# Minibinder recognition of a DUF4258 domain-containing protein

The target is a DUF4258 domain-containing protein from Paraburkholderia, and the sequence may cover just one domain of it.

Target sequence: MKRTLAAILIALSALCMAQPKPEPQCDRWPTNIAEGRLKKAGMLGNIDYTKTQAMQLASEKIGKEEDGEQLWREVYHITFHETNGNKVKVIAVNDAGEFECSMSAVEVFVVSKHLLSRVENDRMFKQIE

Starting minibinder: GEEIRRGLAKIASKHPVAKDMVEEALRHLNRIEKTNFSKRMLEKKKANFKYVVDMIKLNVEGNEEDLELLDKVIRLISEL

Predicted structure:
């Protein structure tokens, strides 16, 4: 009886330890890098941080580090809202690990920048009359 | 080490916008100090740390003292 109970407890512990690692949610890291790099490049001004959006478009297991740590390549669509009403949309790609988000450089691709708000655009069009 | 942590903590306190990046750098440092990596893996982990600290510089541009502090942090990690 005691050996049977011990075997059950050991098996339950092993089952818990065998749980698959969750896919990392590393959206803040590529967002911070994209912000800094775009500002340095003159492509992003002052932003309204309450409106910043990041969406993970993809996460793919890309193998393991030499020490066995799982790596993921993650793709984010990020929208920055400038305080002047402009929007800047980027794609950011980075590799994440089980413990850190920064397992590679962050690649940043500018998708679009909307330079005028709808209100300002409508105002300018009306002035042409 | 302790000197690296003090330097990064000073940056985070002076520049709240850099706080998330400092925390990421500290995660790398913790792993470097607590894990018995092979020589090859240790150098790769140090390179990742240096990249994060280089990116923190984007948040302190124009402040020579803080840039020099971050450069010192990069030199110190190379010595671990």
């Amino acid at each position: 009886m005691k050996r049977t109970l011990a075997a059950i407890l050991i098996a339950l512990s092993a089952l818990c330890m065998a749980q698959p690692k969750p896919e990392p949610q590393c959206d803040r890291w590529p967002t911070n890098i994209a912000e800094g790099r775009l500002k340095k490049a003159g492509m992003l001004g002052n932003i309204d941080y309450t409106k910043t959006q990041a969406m993970q478009l993809a996460s793919e297991k890309i193998g393991k580090e030499e020490d066995g740590e799982q790596l993921w390549r993650e793709v984010y669509h990020i929208t920055f809202h400038e305080t002047n009403g402009n929007k800047v949309k980027v794609i950011a790609v980075n590799d994440a690990g089980e413990f850190e988000c920064s397992m590679s450089a962050v690649e940043v691709f500018v998708v679009s920048k909307h330079l005028l708000s709808r209100v300002e655009n409508d105002r300018m069009f009306k002035q042409i009359e | 080490g302790e000197e690296i942590r003090r330097g990064l903590a000073k940056i985070a306190s002076k520049h709240p916008v850099a706080k998330d990046m400092v925390e990421e750098a500290l995660r790398h440092l913790n792993r470097i100090e607590k894990t018995n990596f092979s020589k090859r893996m240790l150098e790769k982990k140090k390179a990742n740390f240096k990249y994060v600290v280089d990116m923190i510089k984007l948040n302190v541009e124009g402040n020579e003292e803080d840039l020099e502090l971050l450069d010192k942090v990069i030199r110190l990690i190379s010595e671990l």

Every structure and binding effect described here is a computer prediction, and none has been measured.

## The acidic patch and the Ser102 loop

The first mutant carries K45I, in helix 3 of the binder. Its predicted binding outlook, relative to the starting design, is negative. The binder's Lys45 forms a salt bridge with Glu69, part of an acidic patch on the target that also includes Glu65, Glu66 and Asp67. Isoleucine, short and uncharged, finds no lasting partner there. The binder's Phe37 comes to rest against Asp67, but its Arg40 loses a salt bridge with Glu66. The loss of these charge pairs is the likely cost, and the starting sequence remains the working design.

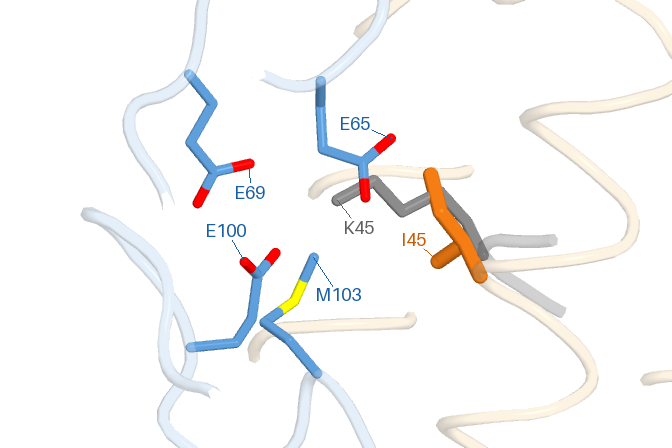
K45I beside the target's Glu65, Glu69, Glu100 and Met103, with the old side chain in gray, the new one in orange and target residues in blue. Here and below, any dashes link polar atoms that lie close in one sampled model; the text follows the consensus of the predictions, so the two can differ.

Next comes the H28Y mutant, in helix 2, and its predicted binding is stronger than that of the working design. The binder's His28 lies against the target's Glu100 and hydrogen-bonds to Ser102, including its backbone. Tyrosine does the same. Elsewhere, the binder's Met41 gains contact with Asp67 and its Met55 with Trp29, while its Tyr51 lets go of Ala105 and Val106 and its Leu58 of Gly36. The larger ring may fit this target loop better, though the contacts alone do not explain the gain. H28Y joins the working design.

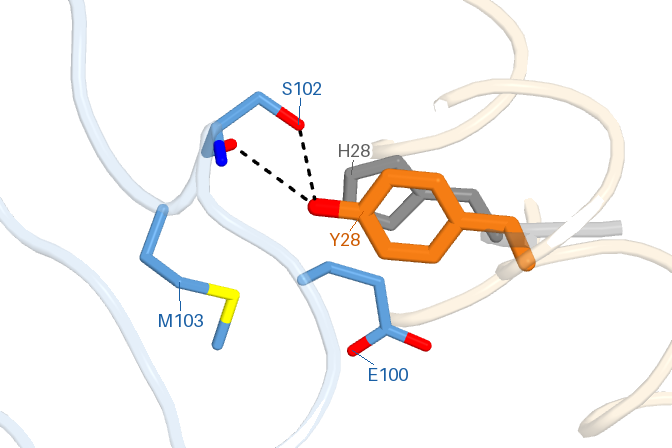
H28Y with the target's Glu100, Ser102 and Met103.

## Helix 3 along Trp29 and Glu69

There is reason to expect that Y51Q makes binding weaker. Tyr51, in the binder's helix 3, rests against Trp29, which projects from a target helix. Glutamine keeps no persistent contact with the target. A broad aromatic ring can shield a tryptophan from water in a way that a flexible polar side chain cannot, which probably accounts for the decline. Tyr51 stays.

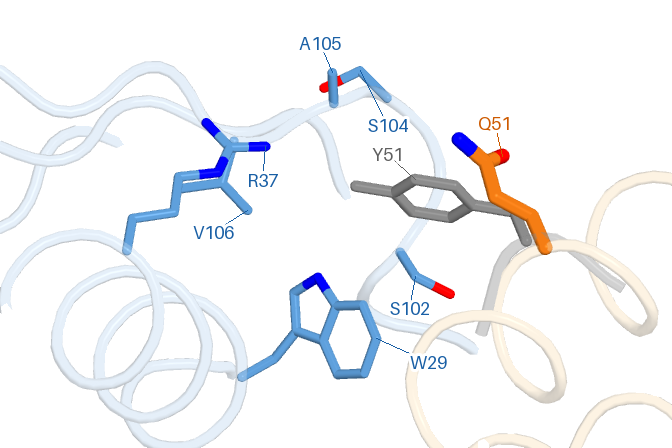
Y51Q near the target's Trp29, Arg37, Ser102 and Ser104 to Val106.

N48Y and V52Y, made together in helix 3, are predicted to impair binding. The binder's Asn48 only grazes the target's Met103, whereas Tyr48 lies against Met103 and Ser104. Its Val52 touches Trp29, and Tyr52 reaches Ile33 as well. Helix 2 both gains and loses contacts: notably, the binder's Met21 and Glu24 come away from Trp29, and Glu24 from Glu100. The added bulk may disturb the seating of that helix, although neither swap can be blamed individually. Both are dropped.

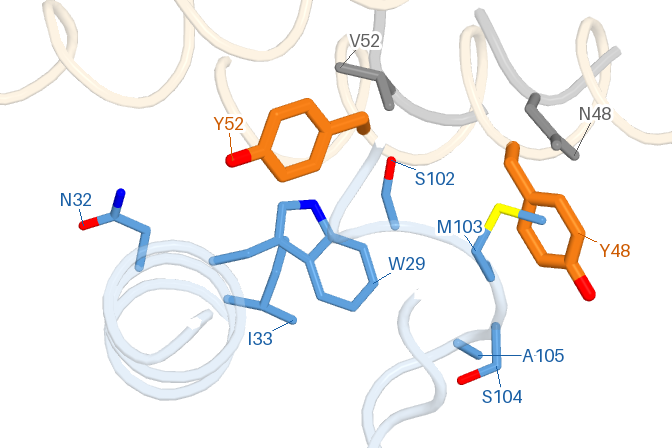
N48Y and V52Y with the target's Trp29, Asn32, Ile33 and Ser102 to Ala105.

For K45Y, the prediction is a regression from the working design. The binder's salt bridge to the target's Glu69 gives way to a hydrogen bond, and the new ring leans on Met103. The binder's Arg27 and Lys44 gain close contacts with Glu100 and Glu65, while its Arg40 and Met41 lose theirs with Glu66 and Asp67. Taken with K45I, this suggests that a neutral side chain, even one that can hydrogen-bond, is a poor substitute for the positive charge. Lys45 is retained.

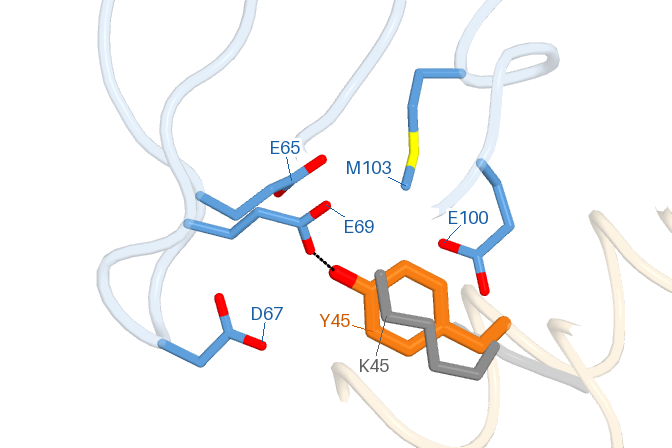
K45Y among the target's Glu65, Asp67, Glu69, Glu100 and Met103.

## The Cys101 backbone and the turn at Glu66

The computed binding outlook for E24Q is strongly negative. Glu24, in the binder's helix 2, sits against the target's Trp29 and the loop from Glu100 to Ser102. It hydrogen-bonds to the backbone of Cys101 and Ser102 and to the serine side chain. Glutamine is almost the same size, yet it merely brushes the loop. The binder's Tyr28 also loses a hydrogen bond to Ser102, and small gains elsewhere do not compensate. A carboxylate accepts hydrogen bonds through both oxygens, so it is probably better suited than an amide to a cluster of backbone NH and hydroxyl groups. Glu24 stays.

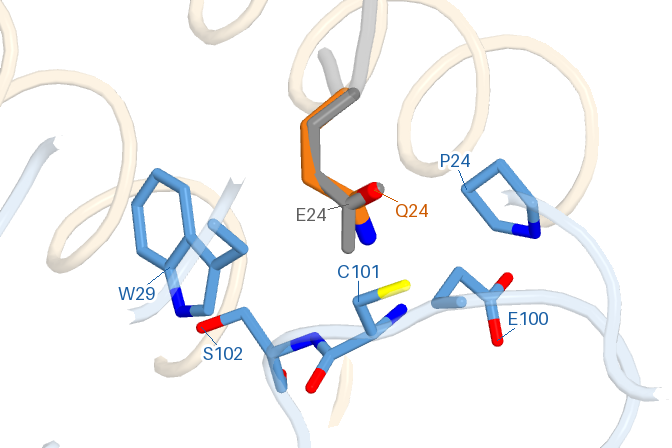
E24Q with the target's Pro24, Trp29, Glu100, Cys101 and Ser102.

In the M41K mutant, modelled binding is on par with that of the working design. Met41, in the binder's helix 3, lies across the target's Glu65, Glu66 and Asp67. Lysine keeps the Asp67 contact and forms salt bridges with Glu65, Asp67 and Glu69, while the binder's Arg40 loses its close fit against Glu66. Exposed salt bridges often repay little more than the cost of stripping water from their charges, which may be the case here. The swap is not adopted.

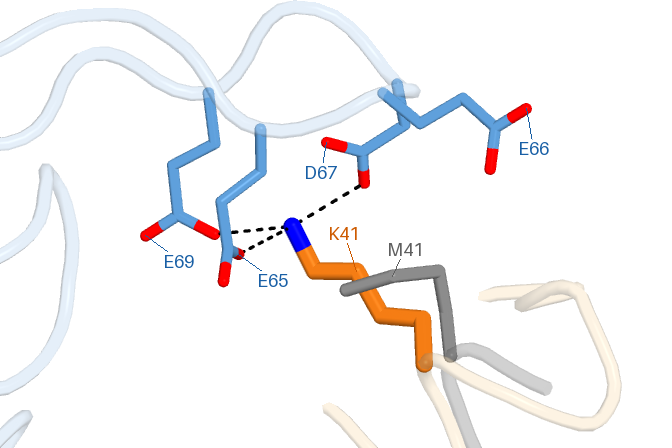
M41K facing the target's Glu65, Glu66, Asp67 and Glu69.

M41E, which puts the opposite charge at the same site, is expected to make binding neither stronger nor weaker. The binder's Glu41 touches the target's Asp67, bringing two negative charges together. Its Arg40 again slips from Glu66, and its Leu58 regains Gly36. Since methionine, lysine and glutamate fare alike, this position is probably exposed enough for water to soften both attraction and repulsion. Met41 remains.

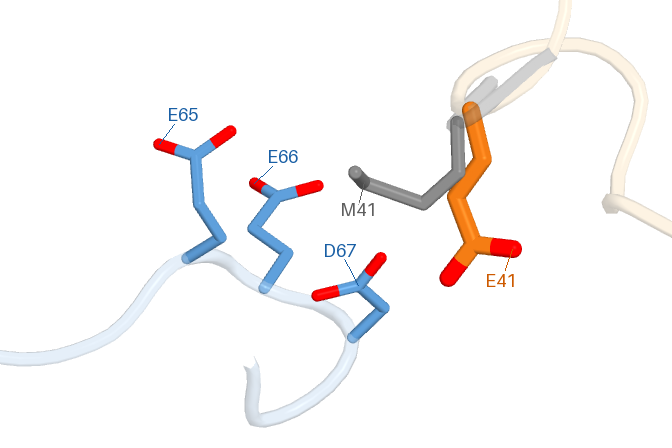
M41E facing the target's Glu65, Glu66 and Asp67.

Y28I combined with M41E is predicted to impair binding severely. The binder's Ile28 still touches the target's Glu100 but cannot make tyrosine's hydrogen bonds to Ser102. Glu41 lies against the like-charged Glu66 and Asp67 and hydrogen-bonds to the Asp67 backbone. The binder also gains links from its Arg31 to Asp67 and from its Asn48 to Ser102. Because M41E alone is about neutral, Y28I is the likelier cause, presumably through its lost grip on the loop. Neither swap is kept.

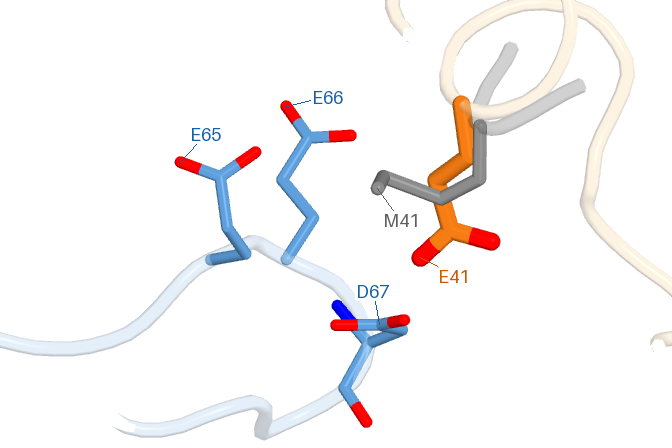
The M41E swap of the double mutant, with the target's Glu65, Glu66 and Asp67.

## Around Arg28, Trp29 and Cys101

For D20E with M55Q, the prediction is an improvement on the working design. In the binder's helix 2, Glu20 does what Asp20 did, lying against the target's Arg28 in a salt bridge and hydrogen-bonding to Asn32. In helix 3, Gln55 covers Trp29 and Ile33 just as Met55 did. Glutamate offers more reach and favors a helix more than aspartate does, and glutamine may suit a partly exposed site. The unchanged contacts cannot settle the reason, however, or show which swap matters. Both enter the working design.

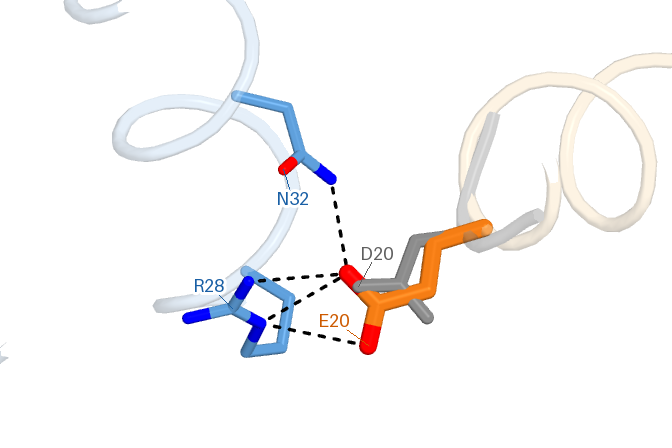
The D20E swap with the target's Arg28 and Asn32.

The predicted outlook for E24N paired with Y51D is strongly negative. In the working design, the binder's Glu24 holds the target's Cys101 and Ser102 while its Tyr51 covers Trp29. The mutant cannot be placed on the target with any confidence, so its contacts are unknown. Asparagine is shorter than glutamate and neutral, and aspartate lacks an aromatic face. Either change could contribute, since earlier single swaps at both sites lower predicted binding. The pair is set aside.

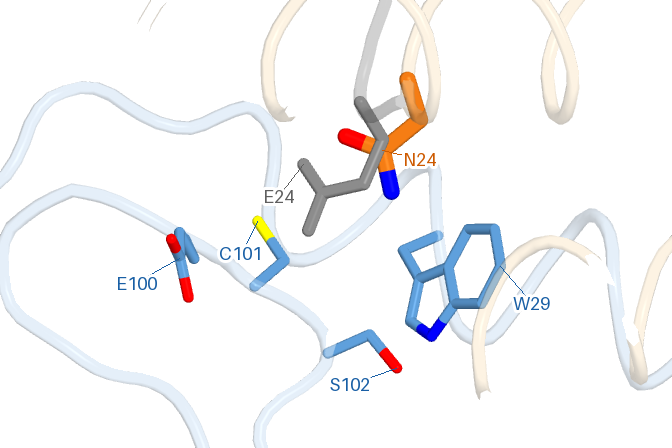
The E24N swap with the target's Trp29, Glu100, Cys101 and Ser102.

For the mutant carrying E24L and M41H, computed binding is far weaker than that of the working design. Again no reliable arrangement of the complex emerges. Leucine cannot make the hydrogen bonds that the binder's Glu24 makes to the target loop, and histidine replaces a methionine lying against the target's Glu65 and Glu66. The tolerance seen so far at position 41 points toward E24L, although histidine is not tried there alone. Neither swap is carried forward.

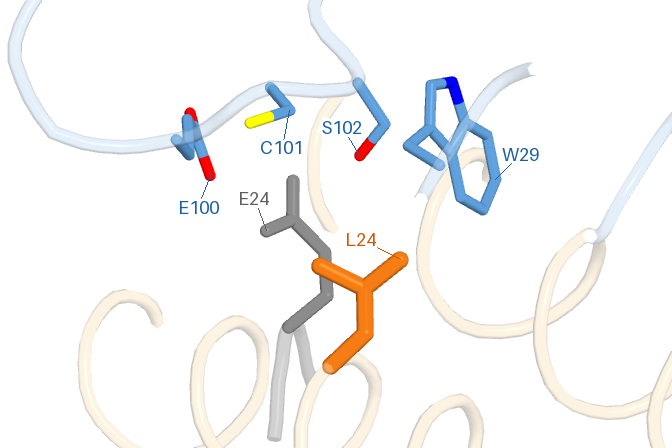
The E24L swap with the target's Trp29, Glu100, Cys101 and Ser102.

There is reason to expect that E24W makes binding much weaker. The binder's new tryptophan touches the target's Trp29 and Cys101, but all of glutamate's hydrogen bonds to the loop disappear. The binder's Gln55 leaves Trp29, while its Arg31 and Tyr51 pick up links to Asp67 and Val106, respectively. Neither nonpolar surface nor a neutral amide seems able to replace a well-placed carboxylate, a reading that fits every substitution tried at this position. Glu24 is kept.

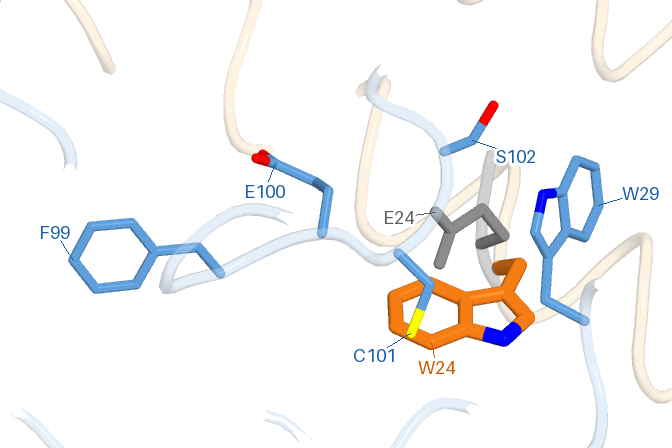
E24W with the target's Trp29 and Phe99 to Ser102.

## Glu35, Glu65 and the Glu100 loop

N59R is predicted to improve binding. Asn59, toward the end of the binder's helix 3, has no sustained contact with the target. Arginine reaches the target helix that carries Trp29, lies along Glu35 and Gly36, forms a salt bridge with Glu35 and hydrogen-bonds to the backbone of Asn32. Its length and positive charge appear to extend the interface without displacing existing contacts. N59R becomes part of the working design.

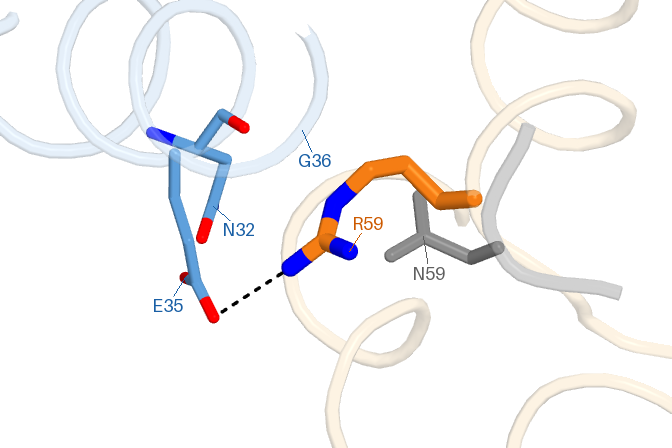
N59R with the target's Asn32, Glu35 and Gly36.

For R27Y with K44F, the prediction is a large regression from the working design. Arg27, in the binder's helix 2, only skims the target's Phe99 and Glu100, while Lys44, in helix 3, forms a salt bridge with Glu65. The mutant yields no trustworthy model of the complex. Trading two positive charges for aromatic rings beside an acidic surface is a plausible cause, but the effects of the swaps cannot be separated. Both are left out.

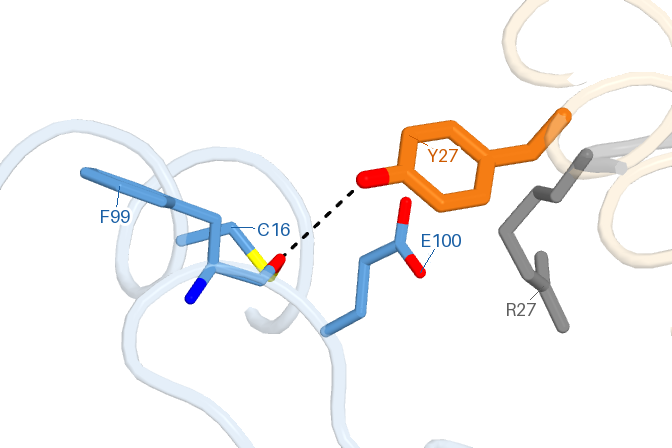
The R27Y swap with the target's Cys16, Phe99 and Glu100.

The modelled binding outlook for Y28W with K45R is negative. Like tyrosine, the binder's Trp28 lies against the target's Glu100 and Met103 and hydrogen-bonds to Ser102, but the bond to that residue's backbone is lost. Arg45 pairs with Asp67 instead of Glu69. The binder's Arg27 gains a salt bridge with Glu100, while its Glu24 loses its snug fit against Glu100 and Cys101 and its Arg31 leaves Phe99. The swaps preserve aromatic character and charge, so altered geometry is the probable trouble, though either could be responsible. The working design is unchanged.

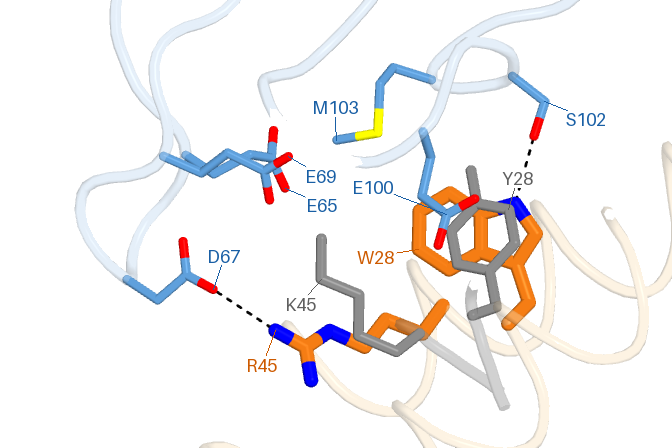
Y28W and K45R with the target's Glu65, Asp67, Glu69, Glu100, Ser102 and Met103.

## The assembled complex

The best design overall carries D20E, H28Y, M55Q and N59R. It is predicted to bind far better than the starting design, and its interface is modelled with confidence.

Final minibinder: GEEIRRGLAKIASKHPVAKEMVEEALRYLNRIEKTNFSKRMLEKKKANFKYVVDQIKLRVEGNEEDLELLDKVIRLISEL

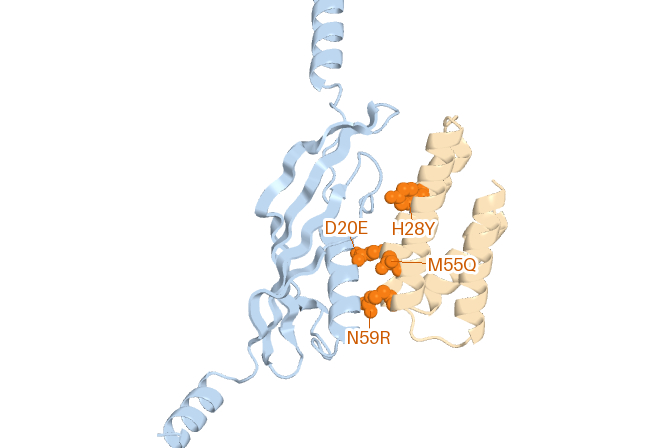
The whole final complex, with the target in pale blue, the binder in pale orange and the side chains that differ from the start as orange spheres.

## What this target wants from a binder

The predictions favor, above all, a glutamate at binder position 24 that hydrogen-bonds to the target's Cys101 and Ser102. Position 28 supports it best with a tyrosine, which bonds to Ser102 and its backbone.

Around the target's Trp29, the favored binder has Met21, Val52 and Gln55. Tyrosine is preferred to glutamine at position 51, even though it is not among the final model's steady contacts. Along the same target helix, the binder's Glu20 pairs with Arg28 and its Arg59 with Glu35.

The target's acidic residues are best met by positive side chains: Arg31 for Glu69 and Glu100, Arg40 for Glu66, Lys44 for Glu65 and Lys45 for Glu69. Binder position 41 accepts either charge with no predicted gain.

The models argue against replacing Glu24, removing the hydrogen bonds at position 28 or neutralizing Lys45. They also disfavor the paired swaps that put larger aromatic rings at 48 and 52, aromatic rings at 27 and 44, or tryptophan and arginine at 28 and 45. New contacts tend to help predicted binding only when the existing hydrogen bonds to the Ser102 loop and the charge pairs around it survive.